Mutational analysis of an antibody Fv against a TfoX N-terminal domain-containing protein

The surface covered by the antibody Fv was a largely helical, strongly acidic patch on the TfoX N-terminal domain-containing protein of an Actinomycetes bacterium. It joined a glutamate-bearing stretch near the start of the sequence to an aspartate-rich stretch near the end, with several hydrophobic side chains and a few arginines alongside. All structures and binding effects described here were computed, and none was measured.

Target sequence: MGAHEPTVLRARLEELPNELPFEVTTRPMMGGFIGYADGRAFVSISTGGLGVKLLPADRDRALTRPRAARMRHSPEEAESMRYVTFSDADTADDDFMIDWLIVAGRSAPPKKKR

Starting Fv: VH: QVQLVQSGAEVKKPGSSVKVSCKASGGIFDVRSISWVRQAPGQGLEWMGWIRPFNGKTNYAQKFQGRVIITADESSNTAYMELNSLKSEDTAVYYCAKIYLMRASEYSSNEFTVLDIWGQGTMVTVSS VL: DIVLTQTPLSLPVSLGDQASISCRSSQSLVDSEGNNYLHWYLQKPGQSPKLLIYKASNRFSGVPDRFSGSGSGTDFTLKISRVEAEDLGVYFCSQSLQLYIFTFGAGTKLELK

Predicted starting complex, target first:
């Protein structure tokens, strides 16, 4: 499996709990996984990579990184466009990714009622 | 780029305690782990311990167990190192340093840590 | 406990000389993938230490290519091909075989003759 495979990315996410100020859980979703910070969605994993869910100002800062991009994987682009993916090099850098995972997890909204 | 700024030099009597501060600023992110290292005059570097400010978890070098207390105030991005029961042998420059976590290689799950950003140092002199 | 032994403790040089500093570890620092968890720091006079070389041979950002590191397992070497004035100071080897544990050698002072 390559470093971009959803199951590899999920495993990396689940190995970081000691580095994060919240509990991480994952749940299978169509084509990948959703990561939760204390039960709030903060990560989306697909064949397109690992995206972190960010508030607008944080997205603007994240998008200054080379090859950072907003996720696009459905016709309902509004929710997926809240997530940002990074270059393969940045994604492989645990120190870099932990910082953005913390920003995403701390700014994640409360669980949506269904 | 994050910078680590330490409190000023201190002169202490034997048997007393010292508390050195280390404030992180200028970076986009809070510093996740701070290590403390000291250097006696003309001597090498001795690692003392580290802290993760967000949960207060610490790890102390065996030599300093029972004498060192490392704390942090996450809201002010400041870590503290307190050394108790001071002796003349504790005269040293005390550094805080940021721990940087790196993967051993692109495809490895193995990791290692280095100290990539250091504070300016705080001279602590213990004399009668 | 891992002990790092540096030699020499003092290395007098003239500017333009080649310099070679040795670090020996009491335990092997190489993993099964060939990664060597040995690093080099430089402390210039009056300054705090700065990371110079990581994993035995990789230059940290901004480090000139006249610095090179080599070695594996227990024996490591730092070389400076042509010493410049800004290279003077104390060189420390350090190991990180244990994550979040920091061990340093005693240091090698590179100084003018």
């Amino acid at each position: 499996m390559g470093a971009h495979e959803p199951t590899v990315l999920r495993a990396r996410l689940e190995e970081l709990p000691n580095e994060l100020p919240f509990e991480v859980t994952t749940r299978p979703m169509m084509g990948g996984f959703i990561g939760y910070a204390d039960g709030r969605a903060f990560v989306s994993i697909s064949t397109g990579g690992l995206g972190v869910k960010l508030l607008p100002a944080d997205r603007d800062r994240a998008l200054t990184r080379p090859r950072a991009a907003r996720m696009r994987h459905s016709p309902e682009e509004a929710e997926s466009m809240r997530y940002v993916t990074f270059s393969d090099a940045d994604t492989a850098d645990d120190d870099f990714m932990i910082d953005w995972l913390i920003v995403a997890g701390r700014s994640a909204p409360p669980k949506k009622k269904r | 780029q994050v910078q680590l700024v330490q409190s000023g030099a201190e002169v202490k009597k034997p048997g007393s305690s010292v508390k050195v501060s280390c404030k992180a600023s200028g970076g986009i992110f809070d510093v996740r782990s701070i290590s403390w290292v000291r250097q006696a005059p003309g001597q090498g570097l001795e690692w003392m311990g580290w802290i993760r400010p967000f949960n207060g978890k610490t790890n102390y070098a065996q030599k300093f167990q029972g004498r060192v207390i490392i704390t942090a105030d996450e809201s002010s991005n400041t870590a503290y190192m307190e050394l108790n029961s001071l002796k003349s042998e504790d005269t040293a420059v005390y550094y805080c340093a940021k721990i940087y976590l790196m993967r051993a290689s692109e495809y490895s799950s193995n990791e290692f840590t280095v100290l990539d950003i250091w504070g300016q140092g705080t001279m602590v002199t213990v004399s009668s | 406990d891992i002990v790092l032994t540096q030699t020499p403790l003092s290395l007098p040089v003239s500017l333009g000389d080649q310099a070679s500093i040795s670090c020996r570890s009491s335990q092997s620092l190489v993993d099964s993938e060939g990664n060597n968890y040995l690093h080099w720091y430089l402390q210039k006079p009056g300054q705090s230490p700065k990371l110079l070389i990581y994993k035995a041979s990789n230059r940290f950002s901004g480090v000139p290519d006249r610095f090179s590191g080599s070695g594996s397992g227990t024996d490591f070497t730092l070389k400076i091909s042509r010493v410049e004035a800004e290279d003077l100071g104390v060189y420390f080897c350090s190991q990180s075989l244990q994550l979040y544990i920091f061990t340093f050698g005693a240091g090698t002072k590179l100084e003018l003759k």

Heavy- and light-chain residues carry the prefixes H: and L:, and target residues carry none. Numbering is sequential along each chain and follows no antibody scheme.

In the starting model, H:R32 of CDR-H1 formed salt bridges with D95 and D99, while H:F29 lay against D99, W100 and V103. From CDR-H2, H:R52 paired with E19, and H:F54 covered E19, L20 and P21. CDR-H3 met the target around D94 and D95, and H:D30 and the framework residue H:E74 paired with R106. The light chain reached E19 through L:Y100. Each candidate was made from, and compared with, the current lead, meaning the best design up to that point.

Candidate 1 combined H:D30P in CDR-H1 with H:Y100R in CDR-H3 and was predicted to bind better than the starting design. The tyrosine had only rested against D95, whereas the arginine kept that contact and formed salt bridges with D93 and D95. The proline gave up the salt bridge to R106 and found no lasting partner. Nearby, H:I28 came to lie against D99 and W100, and H:F29 exchanged W100 for I102. A positive charge beside clustered aspartates was a plausible source of the gain, although this comparison could not separate the mutations. Both were carried forward.

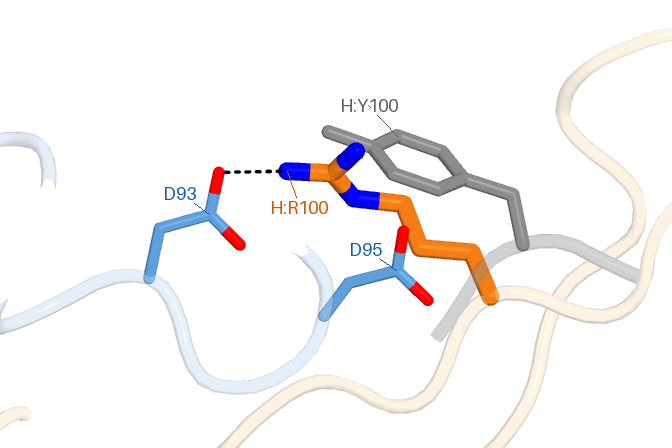
H:Y100R beside target residues D93 and D95, with the old side chain in gray, the new one in orange and the target residues in blue. Each close-up shows one of several predicted models, with close polar atoms joined by dashes; the description keeps to bonds found in a majority of the models.

Candidate 2 introduced H:F29S in CDR-H1, and the predicted effect was neutral. The phenylalanine had made contact with D99 and I102, while the much smaller serine hydrogen-bonded to D99. The polar interaction appeared roughly to repay the lost packing, and the current lead was retained.

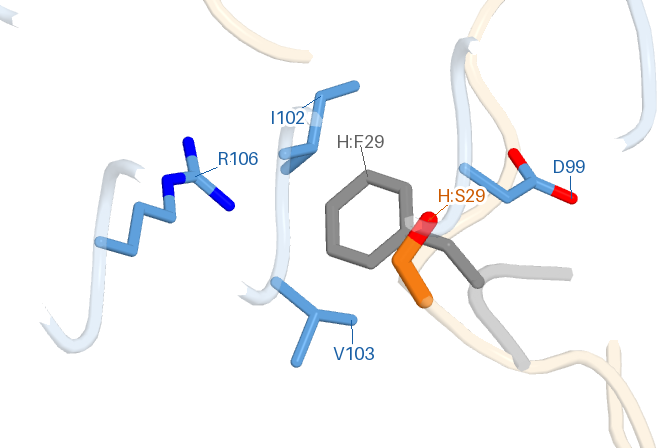
H:F29S with target residues D99, I102, V103 and R106.

In candidate 3, the CDR-H3 mutation H:R103W was strongly disfavored by the calculation. The arginine had formed salt bridges with E15 and D94, despite lying against the like-charged R12. With tryptophan, the Fv could no longer be placed reliably on the target, so no new contacts could be read. A bulky, neutral ring was probably a poor substitute for a flexible cation that linked the two acidic stretches. H:R103 was kept.

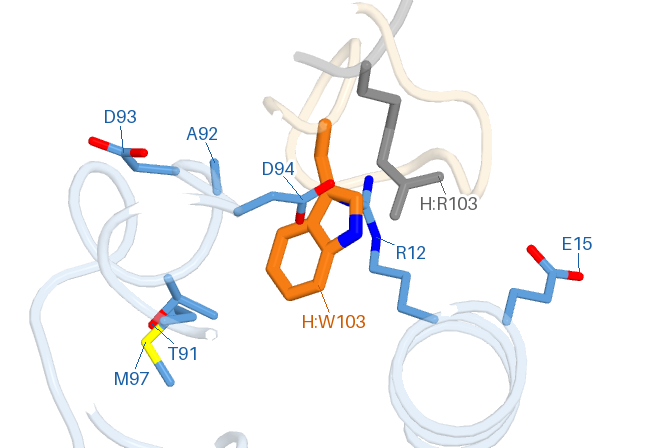
H:R103W among target residues including R12, E15, D93 and D94.

Candidate 4 carried H:E111R, also in CDR-H3, and its predicted effect was positive. The glutamate had held a negative charge close to D94, whereas the arginine formed salt bridges with D94 and E15. The charge reversal thus seemed to turn a repulsion into an attraction, and because it was made alone, the gain could be assigned to this position. The candidate became the current lead.

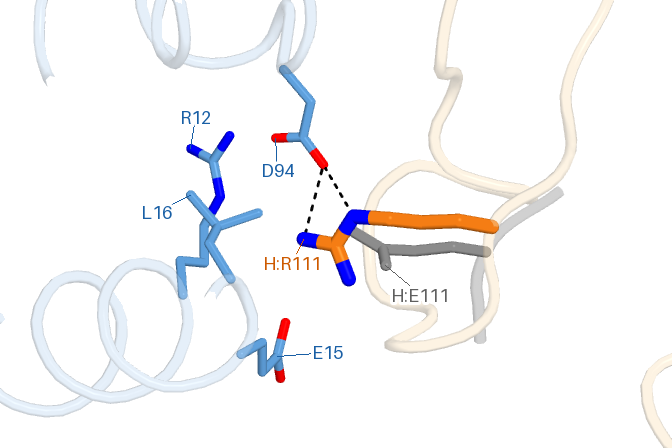
H:E111R with target residues R12, E15, L16 and D94.

Candidate 5, with L:Y100L in CDR-L3, was predicted to bind worse. The tyrosine had hydrogen-bonded to E19, but the leucine made no persistent contact with the target. Shorter and without a hydroxyl, leucine had little to offer a carboxylate, which probably accounted for the loss. The mutation was discarded.

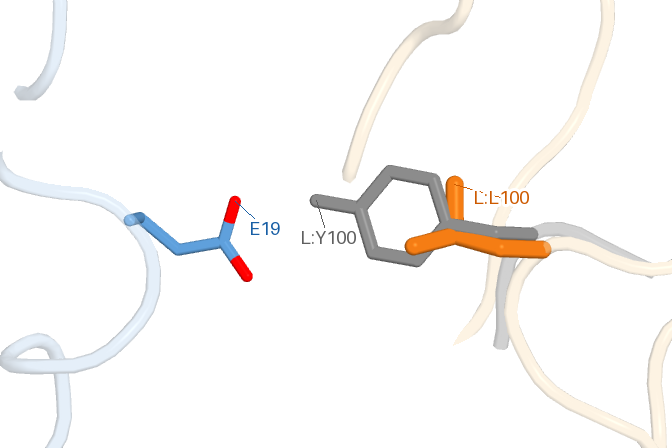
L:Y100L and target residue E19.

For candidate 6, H:R32L in CDR-H1, the predicted effect was strongly negative. The arginine had used its whole side chain, forming salt bridges with D95 and D99, hydrogen-bonding to the backbone of D95 and lying along I98 and I102. The leucine variant yielded no trustworthy model of the complex. Leucine could in principle supply hydrophobic contact, so the result suggested that the charged, hydrogen-bonding end of the arginine mattered greatly. The current lead was unchanged.

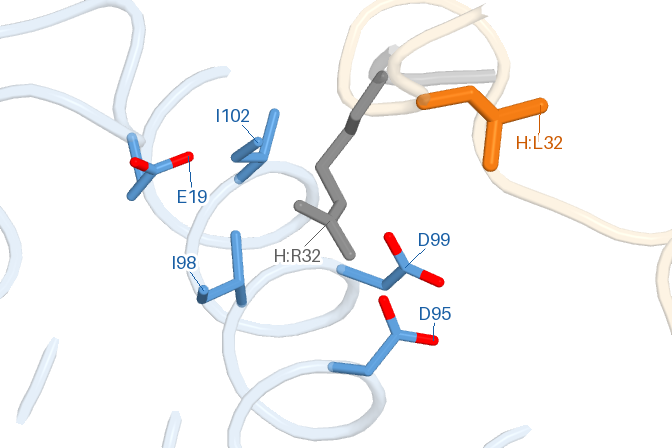
H:R32L, superimposed on the pose of the earlier design, with target residues E19, D95, I98, D99 and I102.

Candidate 7 paired H:I28L in CDR-H1 with H:F54L in CDR-H2 and was disfavored by the calculation. H:L28 touched D99 and W100, as the isoleucine had. H:L54 kept the contact with P21 and reached I102, but lost those that the phenylalanine had made with E19 and L20. Elsewhere, H:F29 met V103 and H:N55 hydrogen-bonded to the backbone of N18, while D95 lost its salt bridge with H:R100 and its proximity to the like-charged H:D116. Loss of the broad aromatic contact or of that salt bridge may have outweighed the gains, but neither mutation could be singled out. Neither was kept.

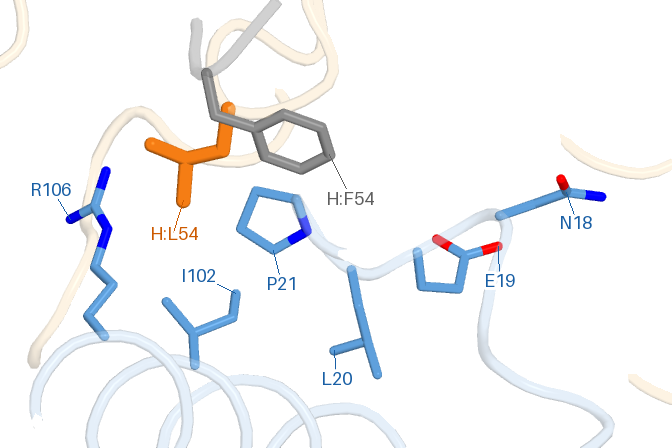
H:F54L with target residues including E19, L20, P21 and I102.

Candidate 8, H:R111K, was predicted to bind about as well as the current lead. The salt bridges from the arginine to E15 and D94 gave way to a hydrogen bond from the lysine to the backbone of E15, and H:Y107 gained a contact with G2. This tolerance suggested that a positive charge in this acidic neighborhood mattered more than the exact pairing. The arginine stayed.

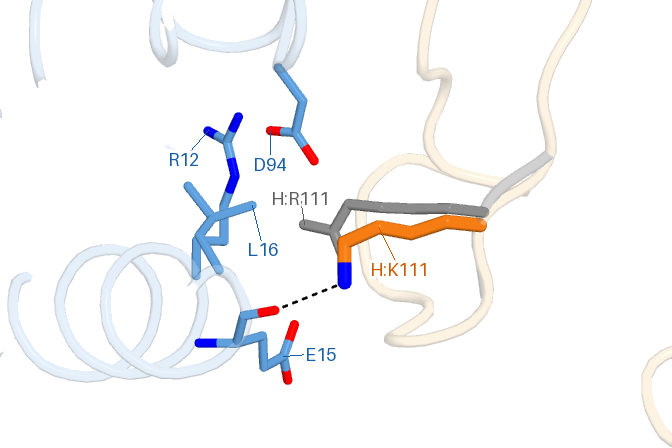
H:R111K with target residues R12, E15, L16 and D94.

Candidate 9 combined the reversion H:R100Y with L:Y100I and was predicted to bind much worse. The restored heavy-chain tyrosine lay against D93 and D95 and hydrogen-bonded to D93, but the salt bridges were gone. In the light chain, the isoleucine lost the hydrogen bond to E19 and made no stable contact in its place. H:F29 again picked up V103. Each mutation removed a polar interaction with an acidic side chain, so both probably contributed, in unknown proportions. The candidate was set aside.

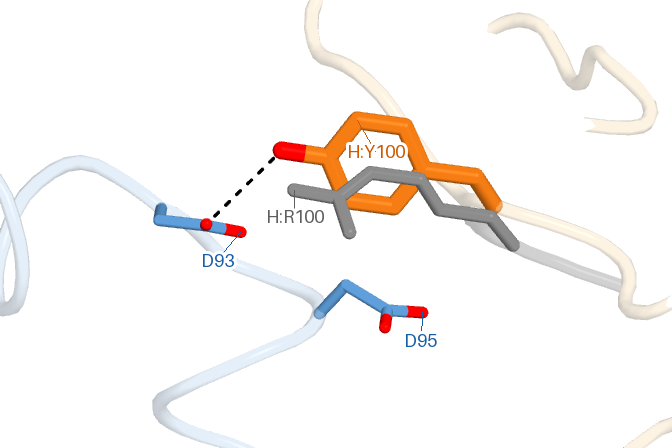
H:R100Y beside target residues D93 and D95.

In candidate 10, H:R100L was made alone, and the predicted effect was negative. The leucine still touched D95 but could not form the salt bridges with D93 and D95. H:F29 gained contact with V103, and H:D116 no longer lay close to D95, yet these shifts evidently did not compensate. The comparison pointed to charge, beyond simple packing, as the contribution of H:R100, which was retained.

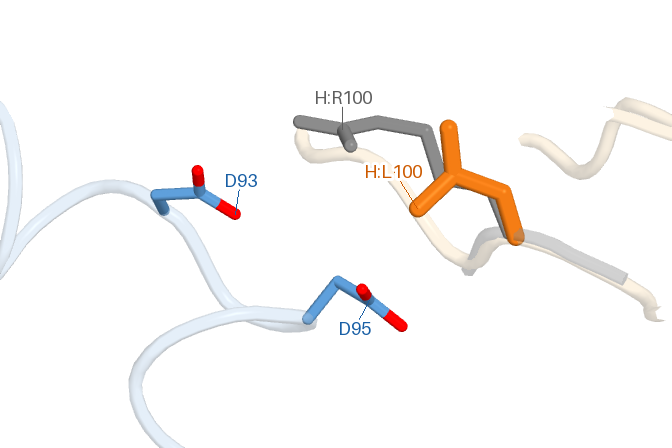
H:R100L beside target residues D93 and D95.

Candidate 11 introduced H:F29S into the current lead, which by then contained H:R111, and was favored by the calculation. As in candidate 2, contacts with D99 and I102 were traded for a hydrogen bond to D99, but here the neighboring H:I28 also reached F96. The smaller side chain may have let the loop settle more closely against the helix. The contacts did not show why this would depend on the background, although the result indicated that a once-neutral mutation could merit retesting. This candidate became the current lead.

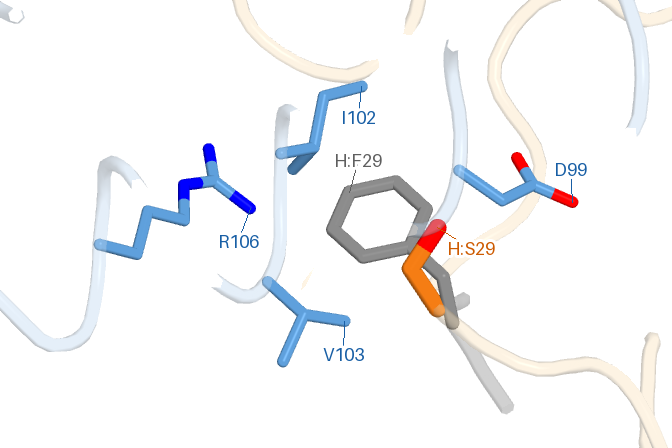
H:F29S with target residues D99, I102, V103 and R106.

Candidate 12 joined H:S29D to H:R103H, with a strongly negative predicted effect. In the current lead, H:S29 hydrogen-bonded to D99, while H:R103 paired with E15 and lay against R12 and D94. No dependable binding arrangement emerged for the variant. An aspartate would be expected to repel D99, and histidine, shorter and mostly uncharged at neutral pH, would be unlikely to preserve the salt bridge. Either change or both could have been responsible, and both were dropped.

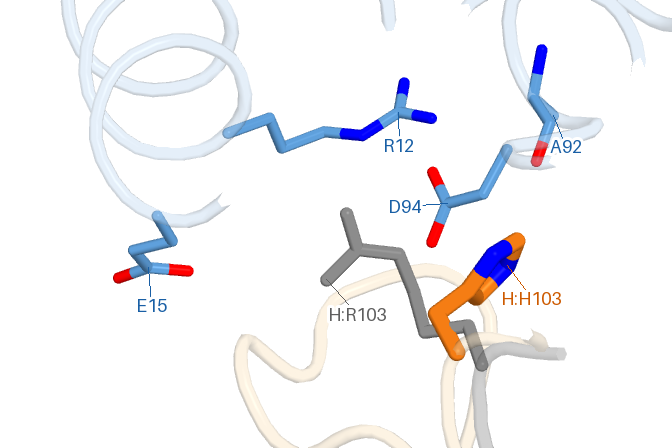
H:R103H with target residues R12, E15, A92 and D94.

The calculation was indifferent to candidate 13, which carried H:E106P in CDR-H3. Neither the glutamate nor the proline engaged the target consistently. Removing a negative charge therefore seemed to bring no benefit where that charge did not meet the target, and the loop appeared to tolerate the more rigid residue. The mutation was not adopted.

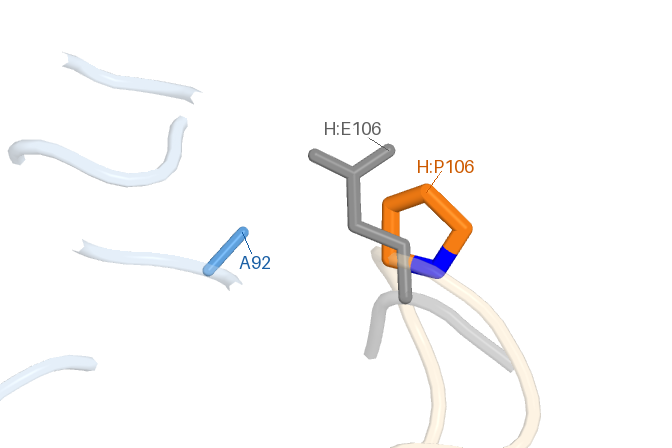
H:E106P and target residue A92.

Candidate 14, H:R32E, was predicted to bind far worse. The arginine had engaged D95, D99, I98 and I102, whereas the position of the glutamate variant on the target could not be established with confidence. A carboxylate between D95 and D99 would presumably be repelled. Since neutral leucine had also fared very poorly, however, loss of the arginine's interactions may have been sufficient. H:R32 remained in place.

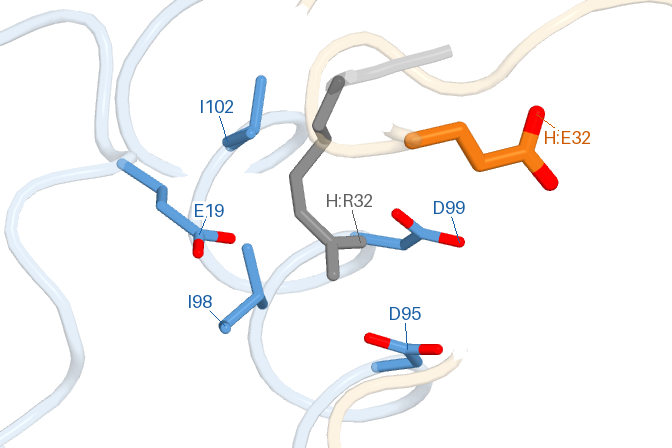
H:R32E with target residues E19, D95, I98, D99 and I102.

Candidate 15 combined H:Y107H and H:R111N in CDR-H3 and was strongly disfavored by the calculation. The tyrosine had only grazed A3, while the arginine had formed salt bridges with E15 and D94. Neither replacement held a contact with the target. Loss of the positive charge was the likelier cause, consistent with the tolerance of lysine and the poorer showing of glutamate at that position, but H:Y107H was never tested alone. The current lead stood.

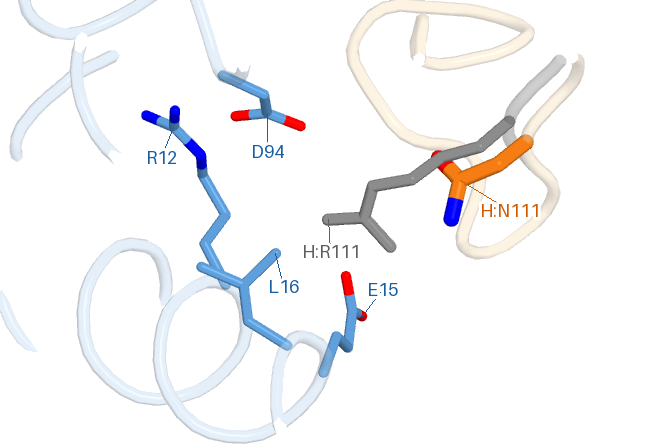
H:R111N with target residues R12, E15, L16 and D94.

The best design overall was candidate 11, which carried H:F29S, H:D30P, H:Y100R and H:E111R with an unchanged light chain. It was predicted to bind far better than the starting Fv, although confidence in its modelled interface was only moderate.

Final Fv: VH: QVQLVQSGAEVKKPGSSVKVSCKASGGISPVRSISWVRQAPGQGLEWMGWIRPFNGKTNYAQKFQGRVIITADESSNTAYMELNSLKSEDTAVYYCAKIRLMRASEYSSNRFTVLDIWGQGTMVTVSS VL: DIVLTQTPLSLPVSLGDQASISCRSSQSLVDSEGNNYLHWYLQKPGQSPKLLIYKASNRFSGVPDRFSGSGSGTDFTLKISRVEAEDLGVYFCSQSLQLYIFTFGAGTKLELK

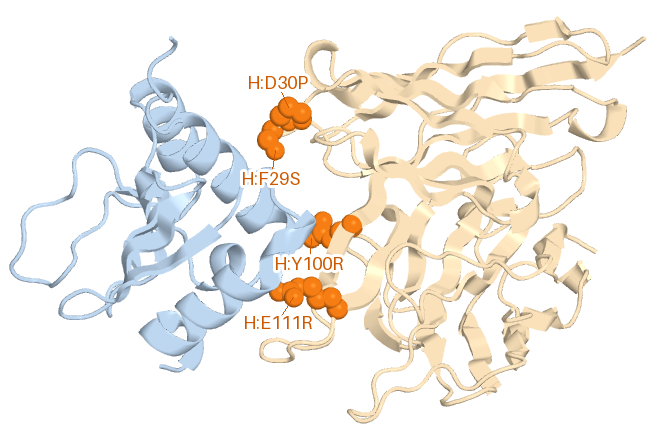
The final complex, with the target in pale blue, the binder in pale orange and the side chains that differ from the start as orange spheres.

Taken together, the predictions favored a binder that placed long, positively charged side chains directly against the target's carboxylates. The clearest requirements were H:R32, facing D95 and D99 and lying along I98 and I102, and H:R103, beside E15 and D94. The calculation also favored H:R100 against D93 and D95, and either H:R111 or H:K111 near E15. In the final model, H:R52 paired with E19, H:K98 with D95 and H:E74 with R106, although these positions were never varied.

Around this charged core, the predictions favored hydroxyl groups able to hydrogen-bond to acids, namely L:Y100 at E19 and, in the later background, H:S29 at D99. Hydrophobic contact came from H:I28 against F96 and W100 and from H:F54 over L20 and P21, a pair that fared better than two leucines. The changes to avoid were neutral or acidic replacements for the interface arginines, aliphatic residues in place of L:Y100 and, less certainly, an acid opposite D99 in place of H:S29.